Q: An aspartate flanked by a valine and a proline stands out on a loop of our target, a MobA-like NTP transferase domain-containing protein. The binder is a 68-residue, three-helix minibinder.

Target sequence: MKNSDYKVLITTSGTGSRLGDLTKNTNKVLVLINNKPIIYYLLKSYPIDVSVVITLGYLGSQVKEFLVKNFPKRKFEFAIVDNYEGPGSSLGYSLLQAKEHLQCPFIYQACDTIVVDPIPQPDHNWIGGYVADWPKSDLILDQYRTHTVNNGKIVILNEKGIKAFDSVHIGLDGIHDYQSFWKNLEDIYKADWLNSGLSEVHVLENMIKQGTDFQWMPFPVWLDTGNPSALEKTRNFLKAVEL

Starting binder: DPLEWYRRLSKKDRDKMASLAKENADVAERLAAIEDSGDSSEEARAEAESLRRRLAELKEEMLRLKSQ

Folding the sequences together gives this model.
């Protein structure tokens, strides 16, 4: 697959409220880890000539201005999210605002998910999963959805708190069958638009139920930045490898 | 890019580096907890010194892996 044949979707439109005062006046993706913003680490996983679609909501002008100034050689597309905290807002709603930019295969990446291993192209459907040797003992499983895997494919996206699983869902997915993805997301949103918890997971569940294969893509390192405890662990790992 | 060299490693070497970095982070955290506690007992001092030695060993091994 050529780099011009797919795009990356990074969702930055949410308020990042779990980070408390760190996001009071700063969008989550601009929070610094070892003097580099989170978005820097996300973008470094991708070739410079791959187009990156950014959803903009909470402090969206701050994000856009930073990206244009600091990554002038990258190709960005911006999707404005006009409702990121009111009734009808959700990750699902934010994703829908990017639909017109993503009429091609794409990689979805949650803005609080950093990985250090290579990210495969979306030349097939895949779901990224954290394989639990790091930091398994530190996870609060009630907060995470997980995967049941059979014959190298994701067969169940488990509900939060399930203890028997093969990997943790980290919000990093390759979407080859983008037409099915967008149709399912539209249908789910129409049926359940007041659900503020609506996310890409619900779309993937429906696609799996409809017979779409998703290859299991295990990641042995998952650097979560979604809450203060996870952020500190991410900082320590990056310190260790930045020698 | 502080992670470009890491991504260029073989899978085997990335897995080894990740294991070393995890232990480094755990040891550093435990050392900081002892130092922040103000515990000056002989047991705390001996553990801190052991942890400092382990940090040095881990950094040395990670640098060897990085330089190959």
């Amino acid at each position: 697959m050529k780099n011009s044949d797919y795009k990356v979707l990074i969702t930055t439109s949410g308020t990042g409220s779990r980070l408390g005062d760190l996001t009071k006046n700063t969008n989550k993706v601009l929070v610094l880890i070892n003097n580099k913003p989170i978005i820097y680490y996300l973008l470094k996983s991708y070739p410079i000539d791959v187009s990156v679609v950014i959803t903009l909501g909470y402090l969206g002008s701050q994000v856009k201005e930073f990206l244009v100034k600091n990554f002038p050689k990258r190709k960005f597309e911006f999707a404005i999210v006009d409702n990121y905290e009111g009734p009808g807002s959700s990750l699902g709603y934010s994703l829908l605002q990017a639909k017109e930019h993503l009429q091609c295969p794409f990689i979805y990446q949650a803005c609080d998910t950093i990985v250090v291993d290579p990210i495969p192209q979306p030349d097939h459907n895949w779901i990224g999963g954290y394989v639990a040797d790091w930091p398994k003992s530190d996870l609060i499983l009630d907060q995470y959805r997980t995967h049941t895997v059979n014959n190298g494919k994701i067969v169940i996206l488990n509900e939060k708190g399930i203890k028997a699983f093969d990997s943790v869902h980290i919000g990093l997915d390759g979407i080859h069958d983008y037409q099915s993805f967008w149709k399912n997301l539209e249908d789910i949103y129409k049926a359940d638009w007041l659900n503020s918890g609506l996310s890409e997971v619900h779309v993937l569940e429906n696609m799996i139920k409809q017979g779409t294969d998703f290859q299991w893509m295990p990641f042995p390192v998952w650097l979560d930045t979604g809450n203060p405890s996870a952020l500190e662990k991410t900082r320590n790992f990056l310190k260790a490898v930045e020698l | 890019d502080p992670l470009e060299w890491y991504r260029r490693l073989s899978k085997k070497d990335r897995d080894k580096m990740a294991s070393l970095a995890k232990e480094n982070a755990d040891v550093a955290e435990r050392l900081a907890a002892i130092e922040d506690s103000g515990d000056s007992s002989e047991e705390a001092r001996a553990e801190a010194e052991s942890l400092r030695r382990r940090l040095a060993e881990l950094k040395e091994e990670m640098l060897r892996l990085k330089s190959q």

How do they meet?

A: The binder's Arg14 forms a salt bridge with that aspartate, Asp117. Binder helix 1 lies against the target's Lys44, Ser45 and Val116, while helices 2 and 3 meet its C-terminal stretch. All structures and binding changes here are computational predictions, not observations.

Q: What happens with Y6R in binder helix 1 and R14V in helix 2?

A: The pair is predicted to be strongly deleterious. In the starting design, our reference until something improves on it, Tyr6 rests on the target's Val116 and Arg14 meets its Asp117 and Pro118. The variant cannot be placed reliably. Losing either the ring or the salt bridge could be responsible.

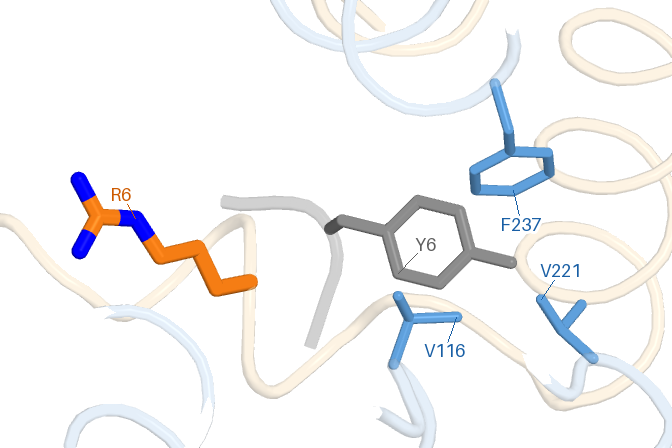
Y6R overlaid on the earlier pose, with the old side chain gray, the new one orange, and target Val116, Val221 and Phe237 blue. The close-ups each come from a single predicted structure, whose polar contacts are dashed; the text follows the consensus of the predictions, so the two can differ.

Q: And K11P with N24Q, both in helix 2?

A: A strongly deleterious effect is predicted, leaving the binding arrangement uncertain. Lys11 has no steady partner, while Asn24 touches target Ala240. Proline may disturb the helix, though the longer glutamine could also matter.

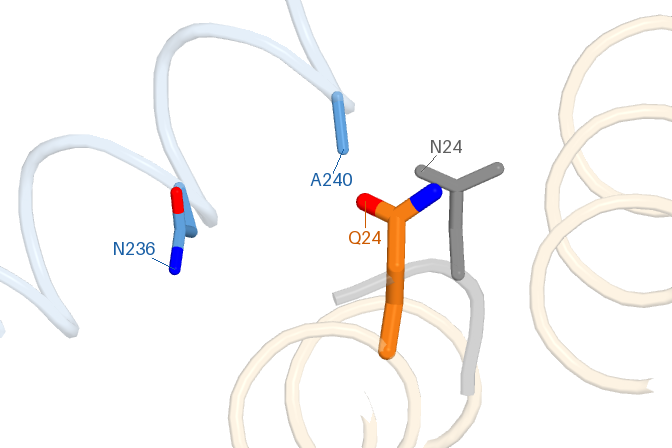
N24Q beside target Asn236 and Ala240.

Q: What about Y6E with K66T in helix 3?

A: This too is predicted to be strongly deleterious, and no dependable complex emerges. Lys66 only grazes target Leu243, so the likelier cause is trading Tyr6's ring for a charge beside the target's nonpolar Val116.

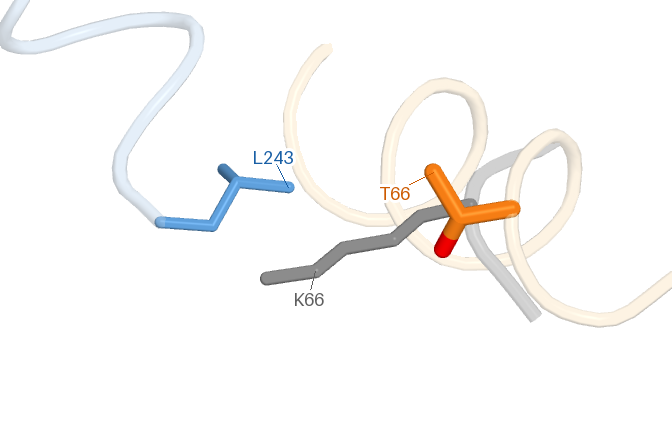
K66T overlaid on the earlier pose, near target Leu243.

Q: How do P2F, in the N-terminal loop, and A21G, in helix 2, fare?

A: They are predicted to be beneficial, and both enter the reference. Pro2 touches the target's Tyr40 and Glu242, whereas Phe2 lies against its Val241 and Glu242. Without alanine's methyl group, Gly21 only brushes target Phe237, Ala240 and Val241. The binder's Asp1 gains polar contacts, while its Trp5 leaves target Val241. Glycine might let the helix settle differently, but neither mutation can be credited alone.

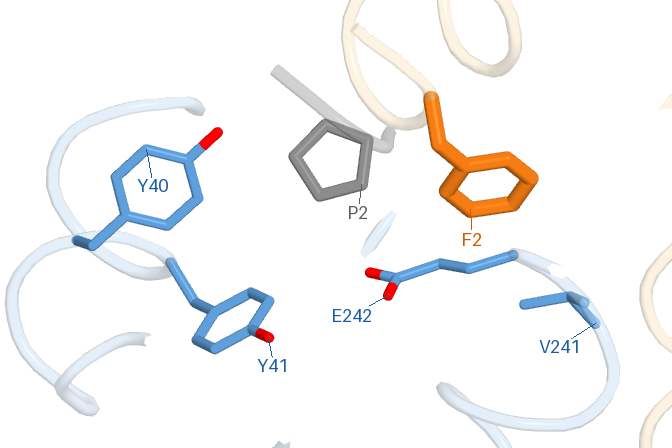
P2F among target Tyr40, Tyr41, Val241 and Glu242.

Q: What do K59S and M62Q do in helix 3?

A: The prediction is strongly deleterious, with no trustworthy placement. In the reference, Met62 covers the target's Ala240 and Val241, and Lys59 skims its Leu243. Polar glutamine plausibly suits that greasy patch less than methionine does.

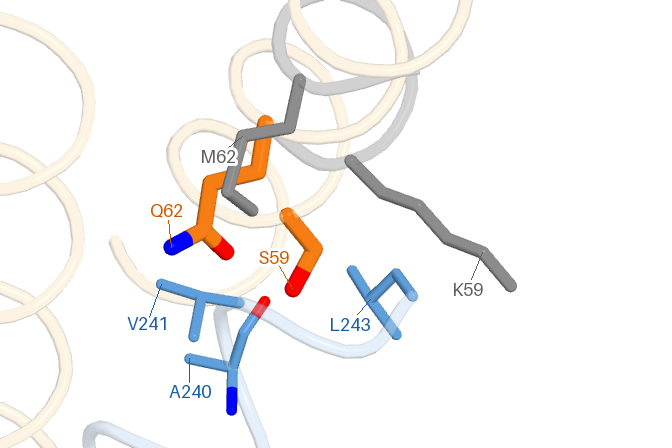
M62Q and K59S with target Ala240, Val241 and Leu243.

Q: And D1E alone, at the N-terminus?

A: It is predicted to be deleterious. Asp1 hydrogen-bonds to the target's Tyr40 and forms a salt bridge with its Lys44; Glu1 keeps only a faint touch on that tyrosine. The binder's Lys66 also slips off target Leu243. Since the charge is unchanged, the extra length probably spoils the geometry.

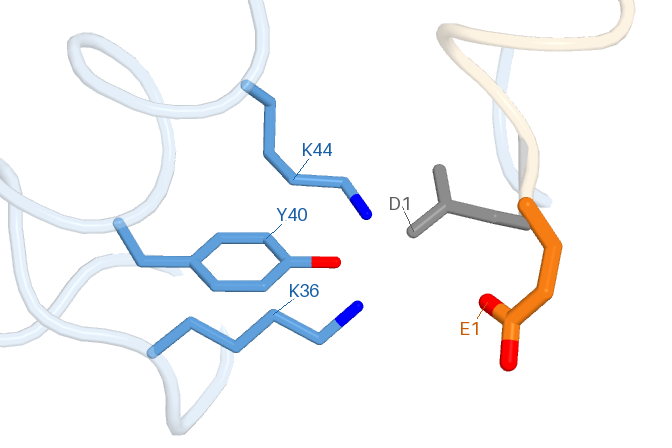
D1E near target Lys36, Tyr40 and Lys44.

Q: What comes of R7Y in helix 1 with K66I?

A: Together they are predicted to be strongly deleterious. Arg7 hydrogen-bonds to the target's Ser45 and the backbone of its Lys44, Val115 and Val116, while Lys66 bonds to the target backbone at Val241 and Glu242. The variant finds no convincing fit, perhaps because long, flexible donors reach backbone oxygens that these replacements cannot satisfy.

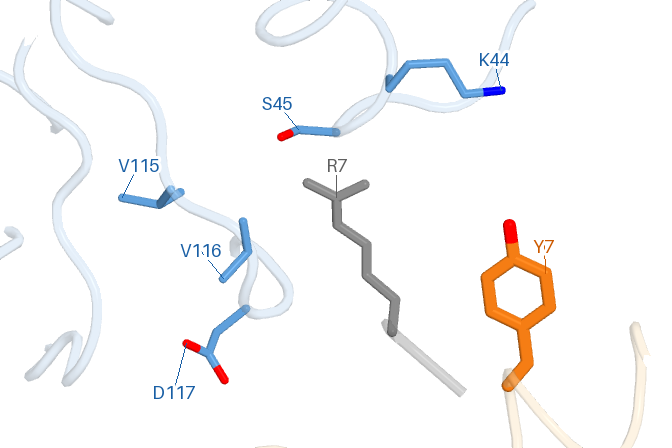
R7Y overlaid on the earlier pose, with target Lys44, Ser45 and Val115 to Asp117.

Q: How about W5F in helix 1?

A: That mutation is predicted to be strongly deleterious. Neither ring holds a steady target contact, and the binder's Lys22 and Ala25 even gain contacts with target Val221 and Phe237, respectively. The contacts do not explain this result.

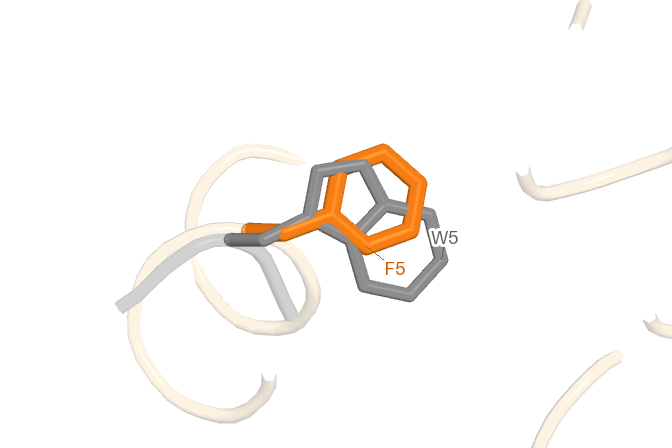
W5F, with no target residue close enough to draw.

Q: And A25F in helix 2?

A: Strongly deleterious, according to the prediction. Ala25 sits against Asn236 on a target helix, and with phenylalanine the binder's position becomes unclear. A spot that suits a methyl group may have no room for a ring.

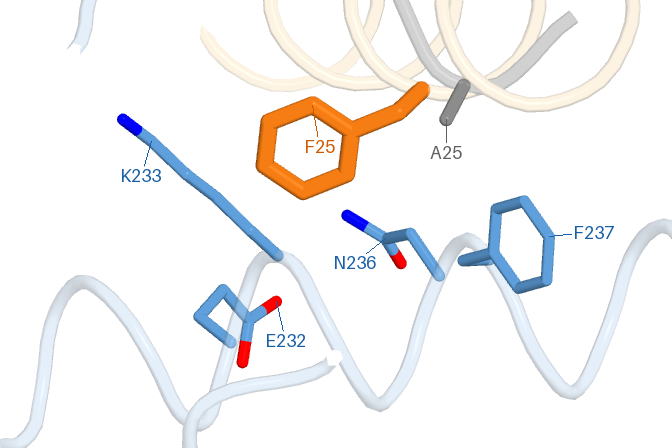
A25F facing target Glu232, Lys233, Asn236 and Phe237.

Q: What about N24S and A28S, in the same helix?

A: This variant is predicted to be beneficial and becomes the reference. Ser24 touches target Ala240 more lightly than Asn24 does, and position 28 has no steady partner either way. Elsewhere, the binder's Tyr6 gains contact with target Asp117. Less bulk at 24 may ease the fit, although the serines' effects cannot be separated.

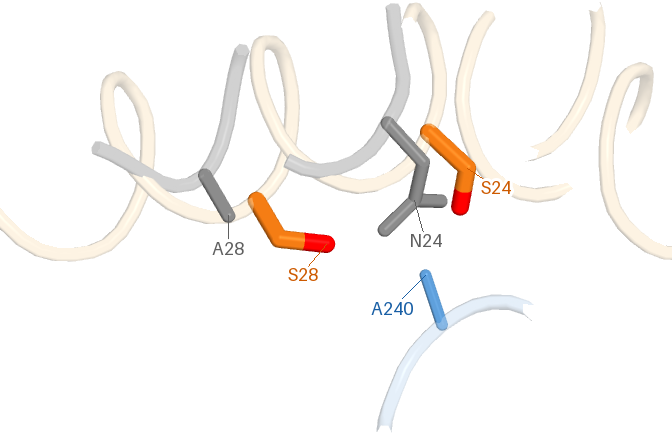
N24S and A28S with target Ala240.

Q: What follows from S24Q with K59L?

A: They are predicted to be strongly deleterious, with no settled binding mode. Ser24 and Lys59 make only glancing contact with target Ala240 and Leu243, respectively. Glutamine at 24 again accompanies a large loss, which suggests crowding, but again it comes with another mutation.

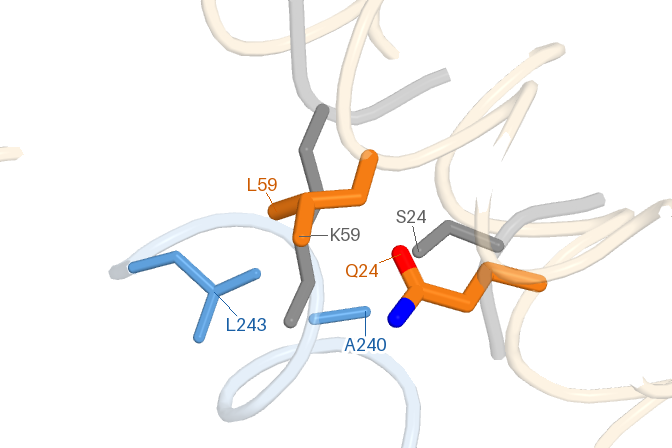
S24Q and K59L near target Ala240 and Leu243.

Q: And F2W with K22Q in helix 2?

A: The predicted effect is neutral, so the reference stays. Trp2 keeps phenylalanine's contacts, reaches the target's Val116 and hydrogen-bonds to its Val241 backbone. Gln22 gives up lysine's contacts with target Pro220, Val221 and Phe237 for target Trp134. A gain may offset a loss, or neither may matter much.

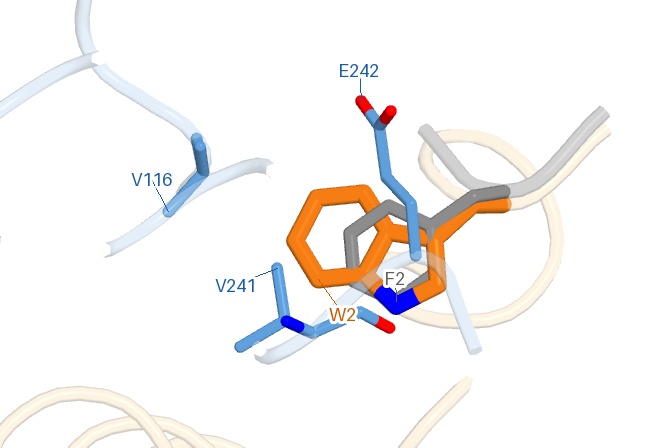
F2W against target Val116, Val241 and Glu242.

Q: How does D1Q with R7L compare?

A: It is predicted to be strongly deleterious. Gln1 loses the bonds to target Tyr40 and Lys44. Leu7 leans on target Pro118, but its side chain cannot replace arginine's hydrogen bonds. The binder's Glu4 also loses its salt bridge with target Lys44, so thinner polar anchoring is a likely cause.

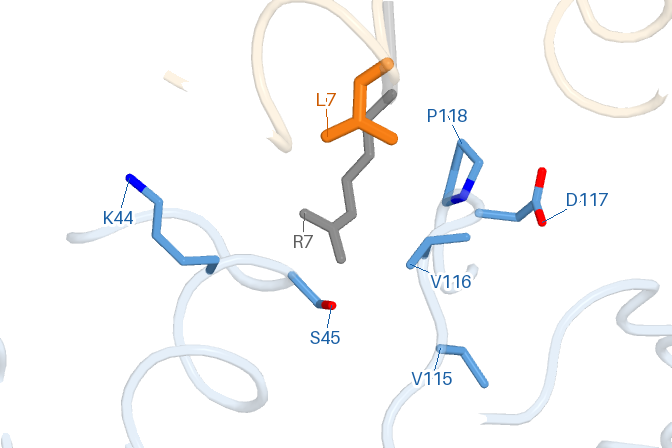
R7L with target Lys44, Ser45 and Val115 to Pro118.

Q: What about R7E with K59M?

A: Another strongly deleterious prediction, this one without a credible docking arrangement. Lys59 hardly reaches target Leu243, so suspicion falls on position 7, where glutamate would bring negative charge toward the target backbone oxygens that arginine engages.

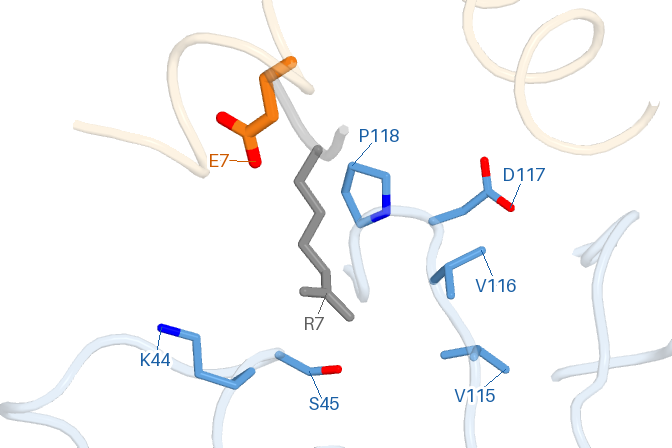
R7E overlaid on the earlier pose, near target Lys44, Ser45, Val116 and Asp117.

Q: And R7Y with R14N?

A: The combination is predicted to be strongly deleterious, and its contacts cannot be assigned reliably. It removes both Arg7, with its hydrogen-bond network, and the charge that pairs with target Asp117. Either loss might suffice.

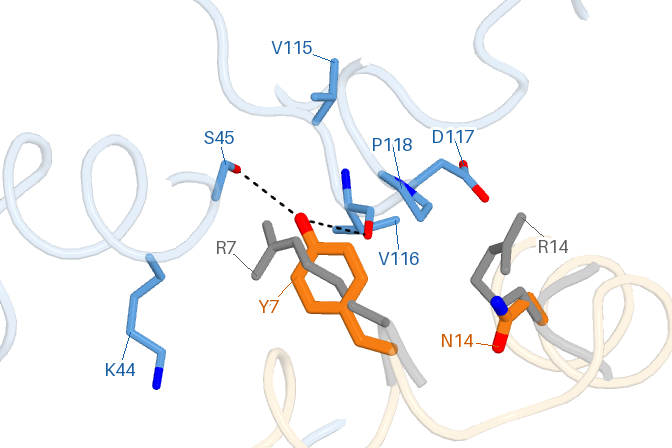
R7Y and R14N around target Lys44, Ser45, Asp117 and Pro118.

Q: What does F2P do?

A: Restoring proline is predicted to be beneficial, and this becomes the reference. Pro2 leaves the target's Val241, keeps its Glu242 and adds its Lys36 and Tyr40. The binder's Leu3 shifts from target Lys44 onto Val241 and Glu242, while Asp1 trades its polar bonds for simple contact with that lysine. Compact, rigid proline may let Leu3 seat better. This also hints that A21G drives the earlier gain, though the background now differs.

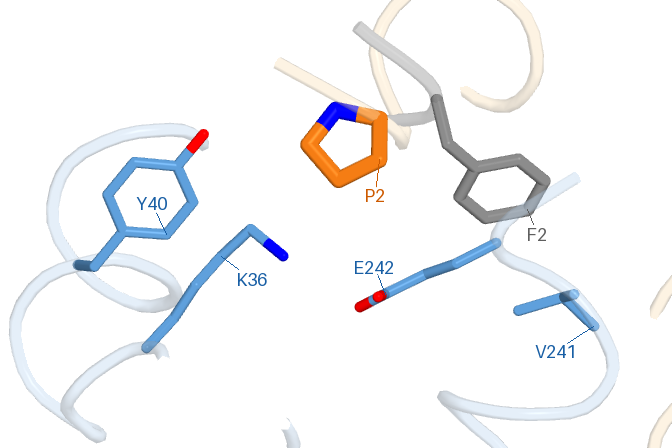
F2P among target Lys36, Tyr40, Val241 and Glu242.

Q: How does R7W fare alone?

A: It is predicted to be deleterious. In this reference, Arg7 lies along target Lys44 and bonds to its backbone. Trp7 instead bonds to the target's Val116 backbone and touches its Ser45, Asp117 and Pro118. The binder's Leu3 and Trp5 gain contacts, but Asp1 and Pro2 lose some, so the ring seems to fit at the cost of displacing the N-terminus.

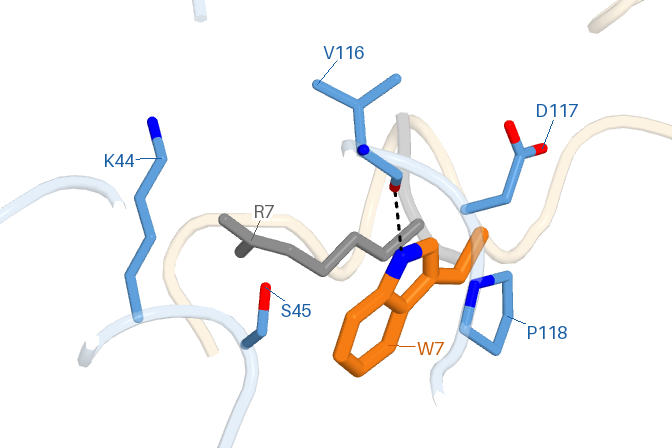
R7W beside target Lys44, Ser45 and Val116 to Pro118.

Q: And L3R in helix 1 with D36R in helix 2?

A: A strongly deleterious outcome is predicted. Leu3 nestles against the target's Tyr41, Val241 and Glu242, whereas Arg3 lies along its Lys44 and bonds to its Ser45 and Tyr41 backbone. The binder's Pro2 loses target Lys36 and Tyr40. Binder position 36 has no steady contact either way, so the likelier explanation is that new hydrogen bonds fail to repay the lost packing.

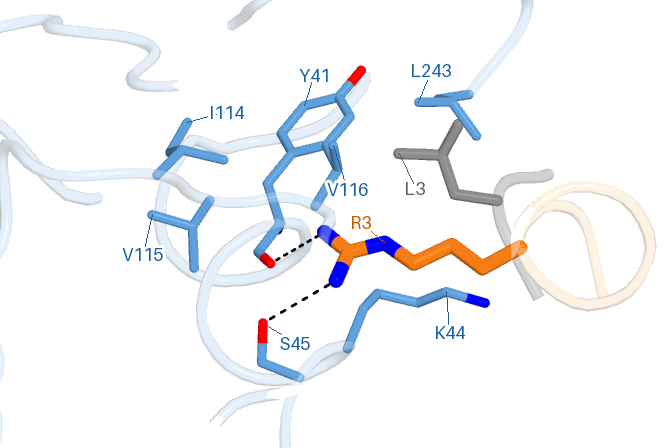
L3R with target Tyr41, Lys44, Ser45, Val116 and Leu243.

Q: Which design comes out best overall?

A: The reference reached with F2P. It differs from the start by A21G, N24S and A28S, together predicted to be strongly beneficial.

Its sequence: DPLEWYRRLSKKDRDKMASLGKESADVSERLAAIEDSGDSSEEARAEAESLRRRLAELKEEMLRLKSQ

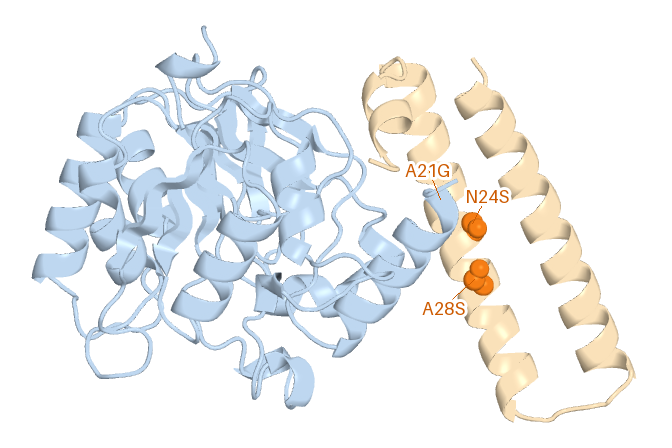
The final complex, with the target pale blue, the binder pale orange and side chains that differ from the start as orange spheres.

Q: So what does this target want from a binder?

A: The predictions favor compact Pro2 and nonpolar Leu3 between the target's Tyr40 and Tyr41 and its C-terminal stretch, with aspartate over glutamate at binder position 1. They favor Arg7 donating to the target backbone, Arg14 pairing with target Asp117, and Lys66 reaching the target's terminal backbone. The binder's Tyr6 and Met62 cover nonpolar surface at target Val116, Val241 and Ala240. Where helix 2 faces the target's Asn236 to Ala240, small residues fare best: Gly21, Ser24 and Ala25. Many of these preferences rest on paired mutations, so they remain inferences.

The predictions argue against bulk on that face, proline within helix 2, charged or polar replacements at the nonpolar contacts, and giving up either arginine. They also favor keeping Trp5, even though its contacts do not reveal why.